Side-chain substitutions in a minibinder against 4a-hydroxytetrahydrobiopterin dehydratase

The surface covered by the binder comprised one face of a helix, the neighbouring strands and their flanking loops, and it mixed aromatic and aliphatic side chains with charged ones. It belonged to the 4a-hydroxytetrahydrobiopterin dehydratase of Piscirickettsiaceae. None of the binders was made or assayed, and all structures and binding effects were computed.

Target sequence: MSPKWKQRDKAGTLEARYEFASFDVLREFLDEVAEVAETVGHHPNLSFGREHVSVIIYAHEQSGLSDIDFALAQGIDGALLKVTQETAE

Starting binder, 65 residues: NPPPVVTLPLSGGDLIEIIVNNLERTRRKFAVARQQRDEEAVELYDVGLRYLSRALRREIERQAQ

Leu10 in the binder's opening loop, with Leu15 and Ile18 in its first helix, gathered around target Tyr58. The second helix ran from target Phe23 and Phe48 to target His43 and His60. Each mutant was built from, and compared with, the best design then available, termed the parent sequence.

1. When Glu40 to Lys, Arg54 to Lys and Arg62 to Leu were made together, binding was predicted to be poorer. All lay in the second helix. Lys40 still rested on target Phe23, but Lys54 scarcely reached target Glu38, and position 62 exchanged target His60 for Gly41. Binder Tyr51 lost its packing with target His43, while binder Glu59 gained hydrogen bonds there. No single substitution could be blamed, and the parent sequence was kept.

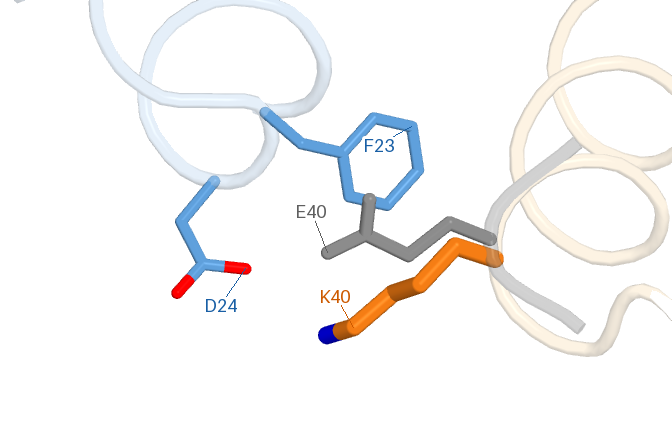
Glu40 to Lys near target Phe23 and Asp24, with the old side chain gray, the new one orange and target residues blue. Throughout, dashed lines are the polar contacts of just the one model drawn; the text goes by what most predictions agree on, which may be fewer bonds.

2. Leu10 to Pro yielded a binder expected to grip the target less firmly than the parent sequence. The loop leucine had lain against target Tyr58, whereas proline only grazed target Ala11, and binder Tyr45 also parted from target Phe48. Proline probably lacked the reach to cover the tyrosine ring, and it was not retained.

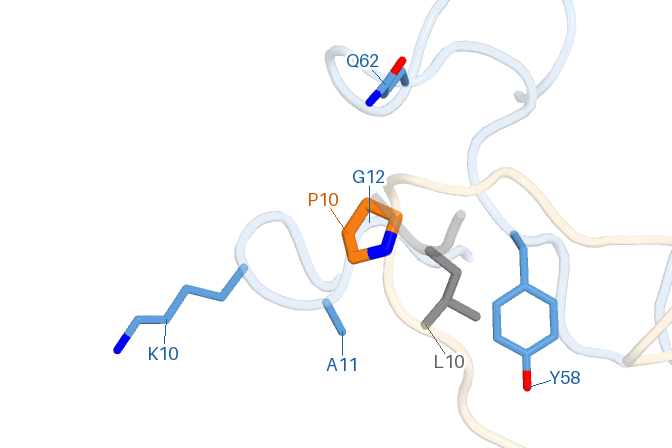
Leu10 to Pro, with target Lys10, Ala11, Tyr58 and Gln62.

3. The modelled grip of the Arg25 to Tyr mutant tightened. In the first helix, arginine had only brushed target Ser47, and tyrosine made no lasting contact, so the contacts did not explain the gain. This mutant became the parent sequence.

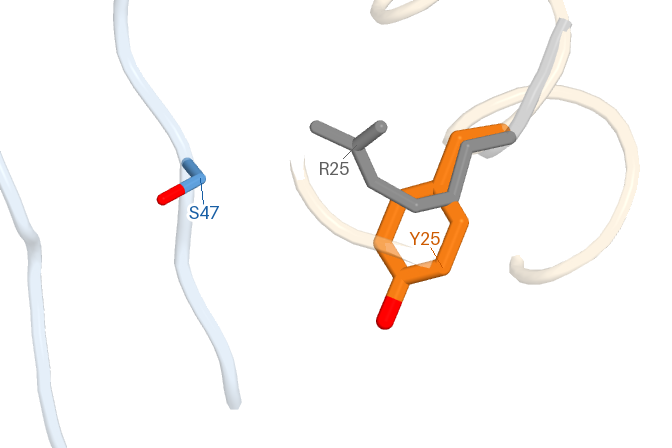
Arg25 to Tyr beside target Ser47.

4. Leu15 to Ile and Ala41 to Leu were examined together, and predicted binding was greatly diminished. Leu15 had packed against target Tyr58, but isoleucine merely skimmed target Ala59. Position 41, in the second helix, stayed at the fringe of target Arg50. Branching closer to the backbone may have spoiled the fit at position 15, although this was not isolated. Both were discarded.

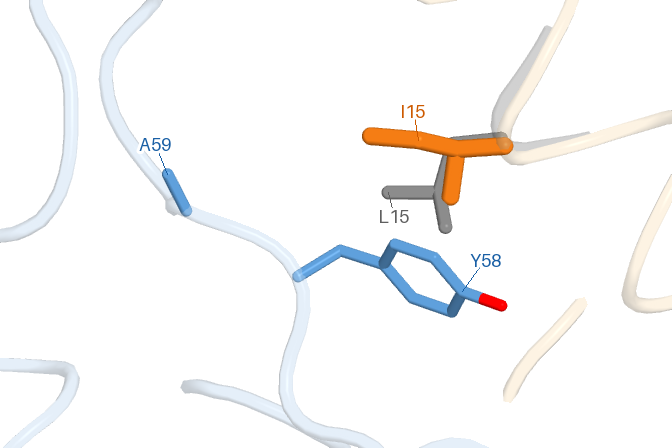
Leu15 to Ile, with target Tyr58 and Ala59.

5. The Leu10 to Lys mutant showed reduced binding in the calculations and was set aside. Lysine abandoned target Tyr58 without finding another partner. The binder shifted, and its Glu43 lost a salt bridge to target Arg27, although its Arg54 gained one to target Glu38. Taken with the proline result, this suggested that position 10 needed a hydrophobic side chain of sufficient length.

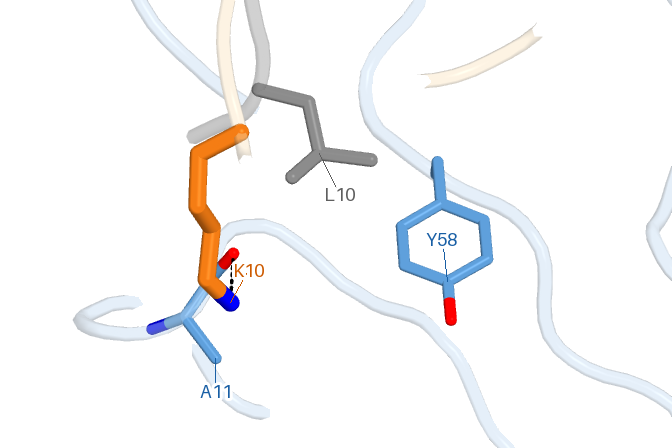
Leu10 to Lys, with target Ala11 and Tyr58.

6. With Arg58 to Lys and Arg62 to Ser, binding was expected to be far poorer. Late in the second helix, Lys58 preserved both the salt bridge to target Glu38 and the packing on target His43, while Ser62 gave up the contact with target His60. That loss may have contributed, but hardly explained so large a decline. The parent sequence stood.

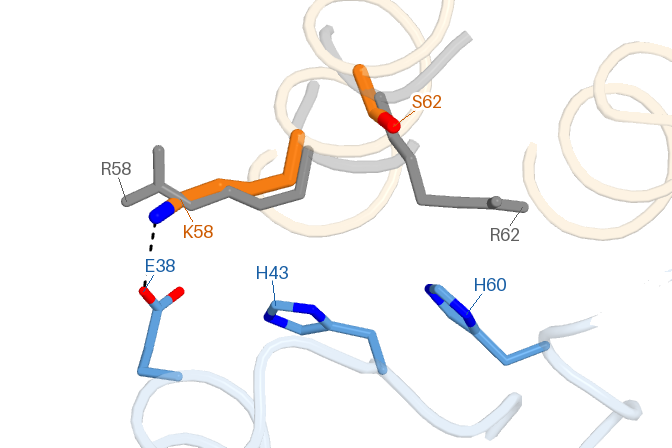
Arg58 to Lys and Arg62 to Ser, with target Glu38, His43 and His60.

7. Glu40 to Ala gave a binder predicted to hold the target less firmly. Alanine still touched target Phe23 but could not reproduce the glutamate's salt bridge to target Arg50. A polar partner for that arginine therefore seemed useful, in keeping with the earlier mutant containing Lys40. A new salt bridge from binder Arg54 to target Glu38 apparently did not compensate, and alanine was rejected.

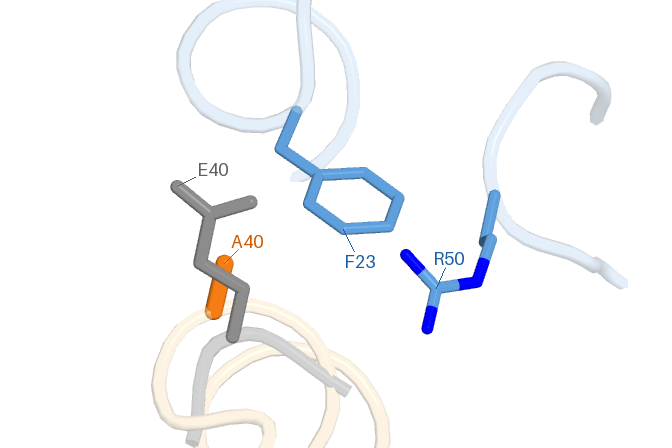
Glu40 to Ala, with target Phe23 and Arg50.

8. The computed grip of the Gly48 to Asp mutant loosened sharply. This glycine in the second helix had lain just within reach of target Phe48, and with aspartate the binder could not be placed reliably. A charged side chain probably found neither room nor water against this hydrophobic patch. Glycine was kept.

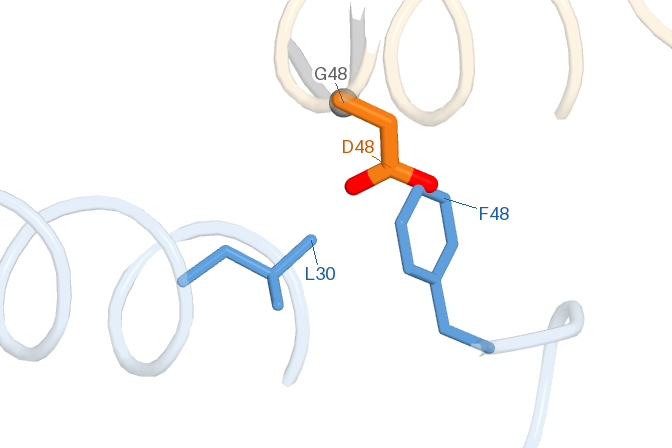
Gly48 to Asp, laid onto the parent's pose, with target Leu30 and Phe48.

9. Ala41 to Phe and Leu52 to Pro were examined next, and they severely diminished predicted binding. The original residues had made only glancing contact with target Arg50 and Leu46, respectively, and the mutant had no dependable binding mode. Proline, lacking a backbone amide hydrogen, may have disrupted the second helix, though the bulky phenylalanine could also have contributed. Neither was adopted.

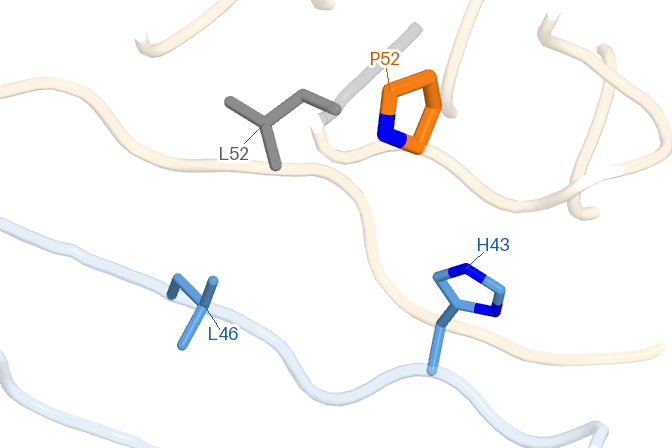
Leu52 to Pro, with target His43 and Leu46.

10. The mutant carrying Glu40 to Gln and Leu52 to Phe showed improved predicted binding. Gln40 stayed on target Phe23 and replaced the salt bridge to target Arg50 with packing and a hydrogen bond, while the larger Phe52 settled against target Leu46, which leucine had scarcely met. Elsewhere, the binder's loop gained contacts with target Tyr58, Ala59 and His60, but its Leu15 left Tyr58 and its Asn22 and Tyr51 each lost a hydrogen bond. Fuller hydrophobic packing with a retained polar partner was a plausible cause, and both substitutions entered the parent sequence.

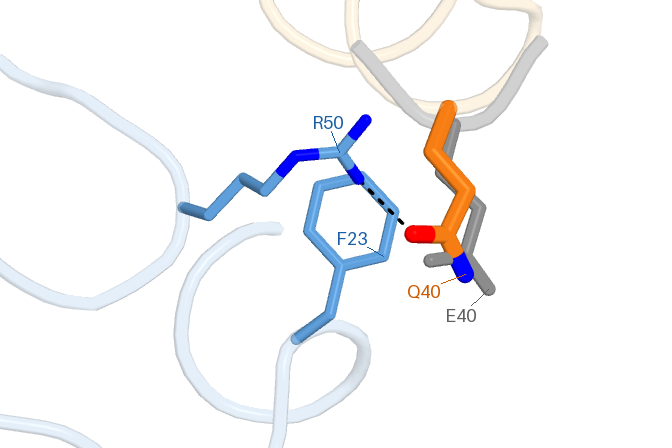
Glu40 to Gln, with target Phe23 and Arg50.

11. When Val6 to Gly, Pro9 to Ile and Val47 to Met were combined, binding was predicted to be much poorer. Position 6 remained unengaged, Ile9 lost the proline's contact with target Gln62, and Met47 lay against target Arg27 as valine had. The binder shifted and its loop shed the recently gained contacts, perhaps through greater flexibility, although the effects were not separable. The mutant was dropped.

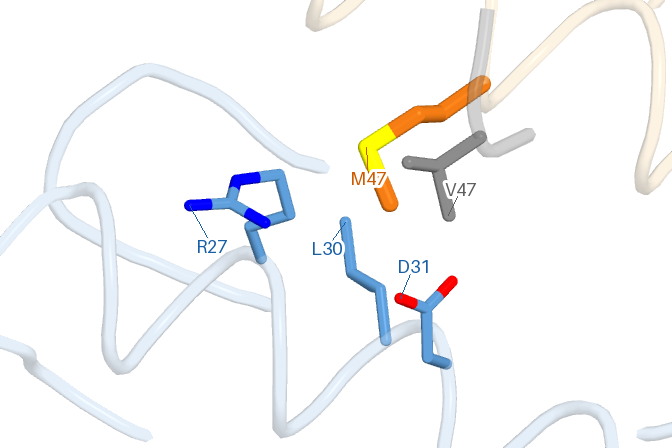
Val47 to Met, with target Arg27, Leu30 and Asp31.

12. Ile18 to Gln, Asn22 to Lys and Arg62 to Thr yielded a binder modelled to grip far less firmly. Ile18 had covered target Asn45 and Tyr58, and Asn22 had hydrogen-bonded to the backbone of target Leu46. Neither replacement held a contact, and the binder moved. Position 62 was unengaged before and after, which pointed to the first helix as the likelier cause. None was carried forward.

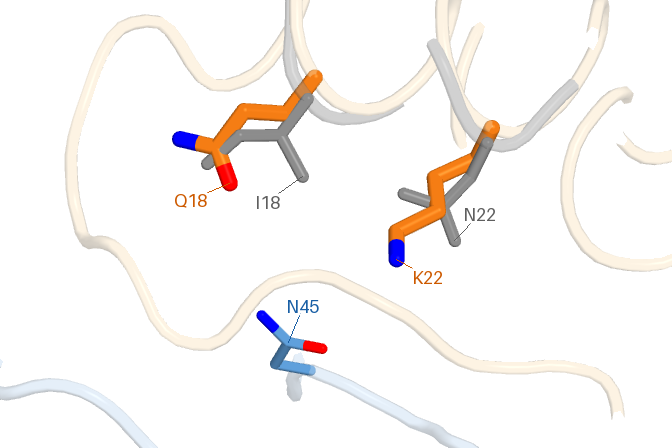
Asn22 to Lys and Ile18 to Gln near target Asn45, with the old binder laid onto the new pose.

13. With Ser11 to Thr and Tyr51 to Glu, the predicted grip loosened greatly, and no trustworthy placement emerged. Ser11 had only skirted target Gln62, whereas Tyr51 had nestled against target Ala34, Ala37 and His43 and hydrogen-bonded to the histidine. Exchanging that ring for a carboxylate was probably the more damaging change. The parent sequence was retained.

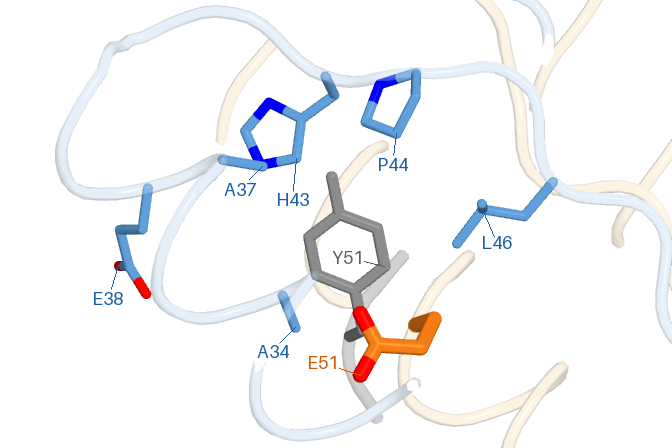
Tyr51 to Glu, with target Ala34, Ala37, Glu38, His43, Pro44 and Leu46.

14. Ser11 to Ala and Arg62 to Lys were examined as a pair, and computed binding was strongly diminished. The binder adopted a different orientation, with its Ala11 against target Tyr58 and position 62 still unengaged. The sparse original contacts did not account for this, and the pair was discarded.

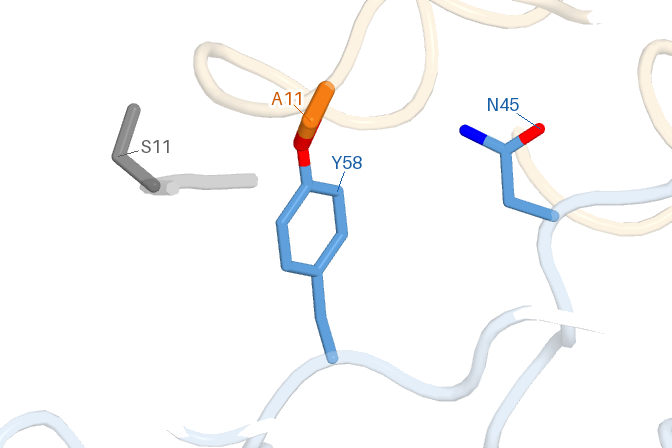
Ser11 to Ala near target Asn45 and Tyr58, with the old binder laid onto the new pose.

15. The mutant with Tyr25 to Phe and Arg54 to Ile showed greatly reduced binding in the model. In the current parent, Tyr25 packed against target Ser47 and Phe48 and hydrogen-bonded to the serine and the phenylalanine's backbone, while Arg54 formed a salt bridge with target Glu35. Both replacements lost contact, and the binder sat differently. Removing the hydroxyl, the charge or both may have been responsible, and neither substitution was kept.

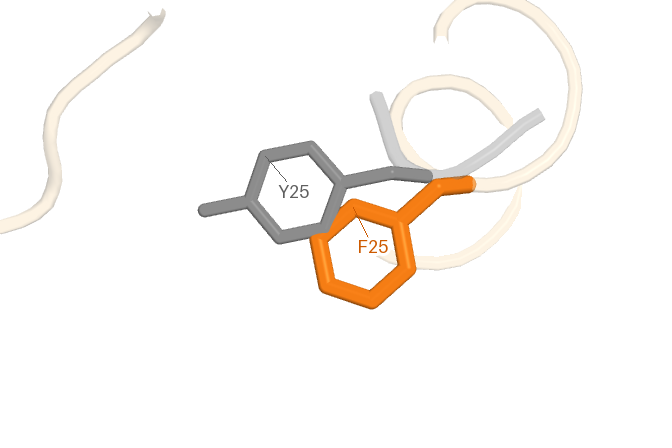
Tyr25 to Phe, with the old binder laid onto the new pose and no target residue near enough to draw.

16. When Thr26 to Phe, Val47 to Asn and Arg62 to Leu were made, binding was expected to be far poorer, and the complex could not be modelled with confidence. Thr26 had lightly touched target Phe48, Val47 had leaned on target Arg27, and Arg62 had been free. Crowding at position 26 or a polar amide at position 47 offered possible explanations. The parent sequence was unchanged.

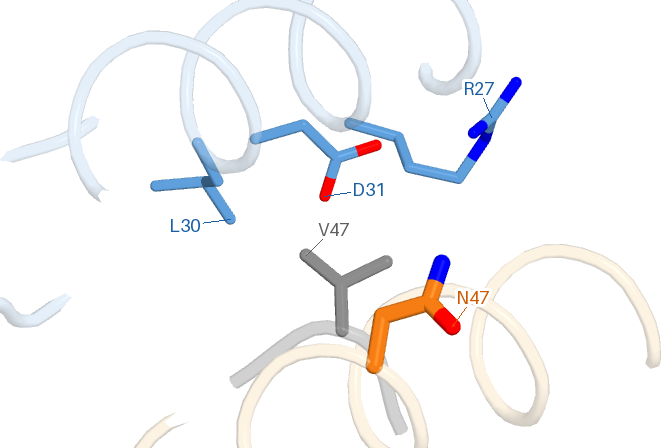
Val47 to Asn, with target Arg27, Leu30 and Asp31.

17. Val6 to Gly, Leu8 to His and Arg58 to Val yielded a binder predicted to grip more firmly. At previously unengaged loop positions, Gly6 brushed target Ala11 and His8 formed a backbone-to-backbone hydrogen bond with target Lys10. Val58 traded the salt bridge to target Glu38 for packing on target His43. The binder shifted, giving up loop contacts with target Tyr58, Ala59 and His60, but its Leu15 regained Tyr58, and its Asn22 and Tyr51 recovered hydrogen bonds to target Asn45 and the Pro44 backbone. This reseating may have underlain the gain, which no substitution could claim alone. All three were retained.

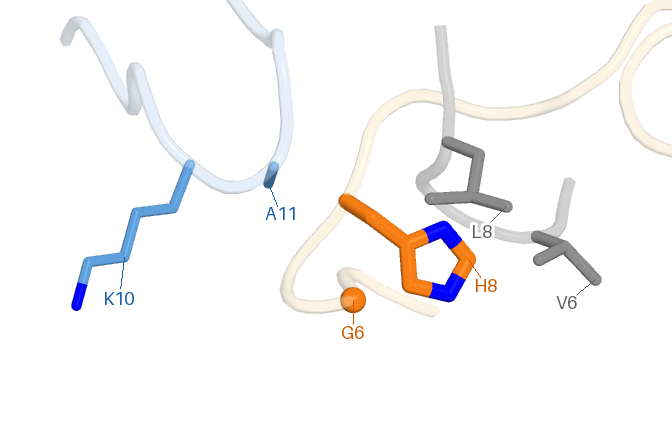
Leu8 to His and Val6 to Gly, with target Lys10 and Ala11.

That mutant was the best design overall, with a confidently modelled interface and far better predicted binding than the start. It carried Val6 to Gly, Leu8 to His, Arg25 to Tyr, Glu40 to Gln, Leu52 to Phe and Arg58 to Val.

Final sequence: NPPPVGTHPLSGGDLIEIIVNNLEYTRRKFAVARQQRDEQAVELYDVGLRYFSRALRVEIERQAQ

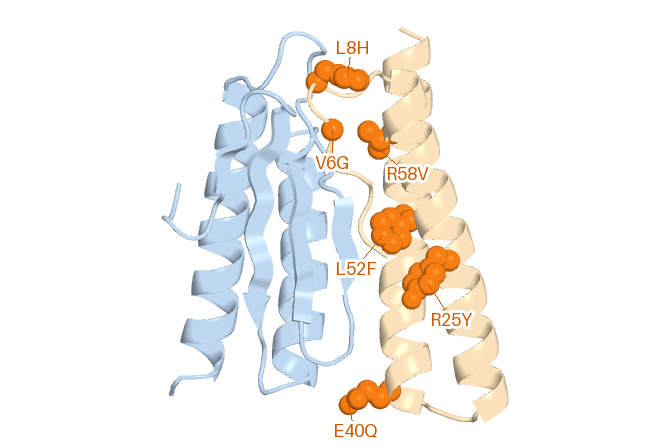
The final complex, with the target pale blue, the binder pale orange and side chains differing from the start as orange spheres.

The predictions favored a binder that covered two hydrophobic regions. Binder Leu10, Leu15 and Ile18 surrounded target Tyr58, while binder Leu44, Tyr45, Val47, Tyr51 and Phe52 spread across target Phe23, Leu30, Leu46 and Phe48, with binder Ala55 and Val58 on target His43. Polar partners completed the interface: binder Asn22 for target Asn45, Asp38 and Gln40 for target Arg50, Glu43 for target Arg27, and Arg54 for target Glu38. Single substitutions supported leucine at binder position 10, tyrosine at 25, a hydrogen-bond acceptor at 40 and glycine over aspartate at 48. Less directly, the combined mutants argued against proline within the second helix, polar replacements at 18 and 47, a charge at 22 or 51, and the loss of Arg62.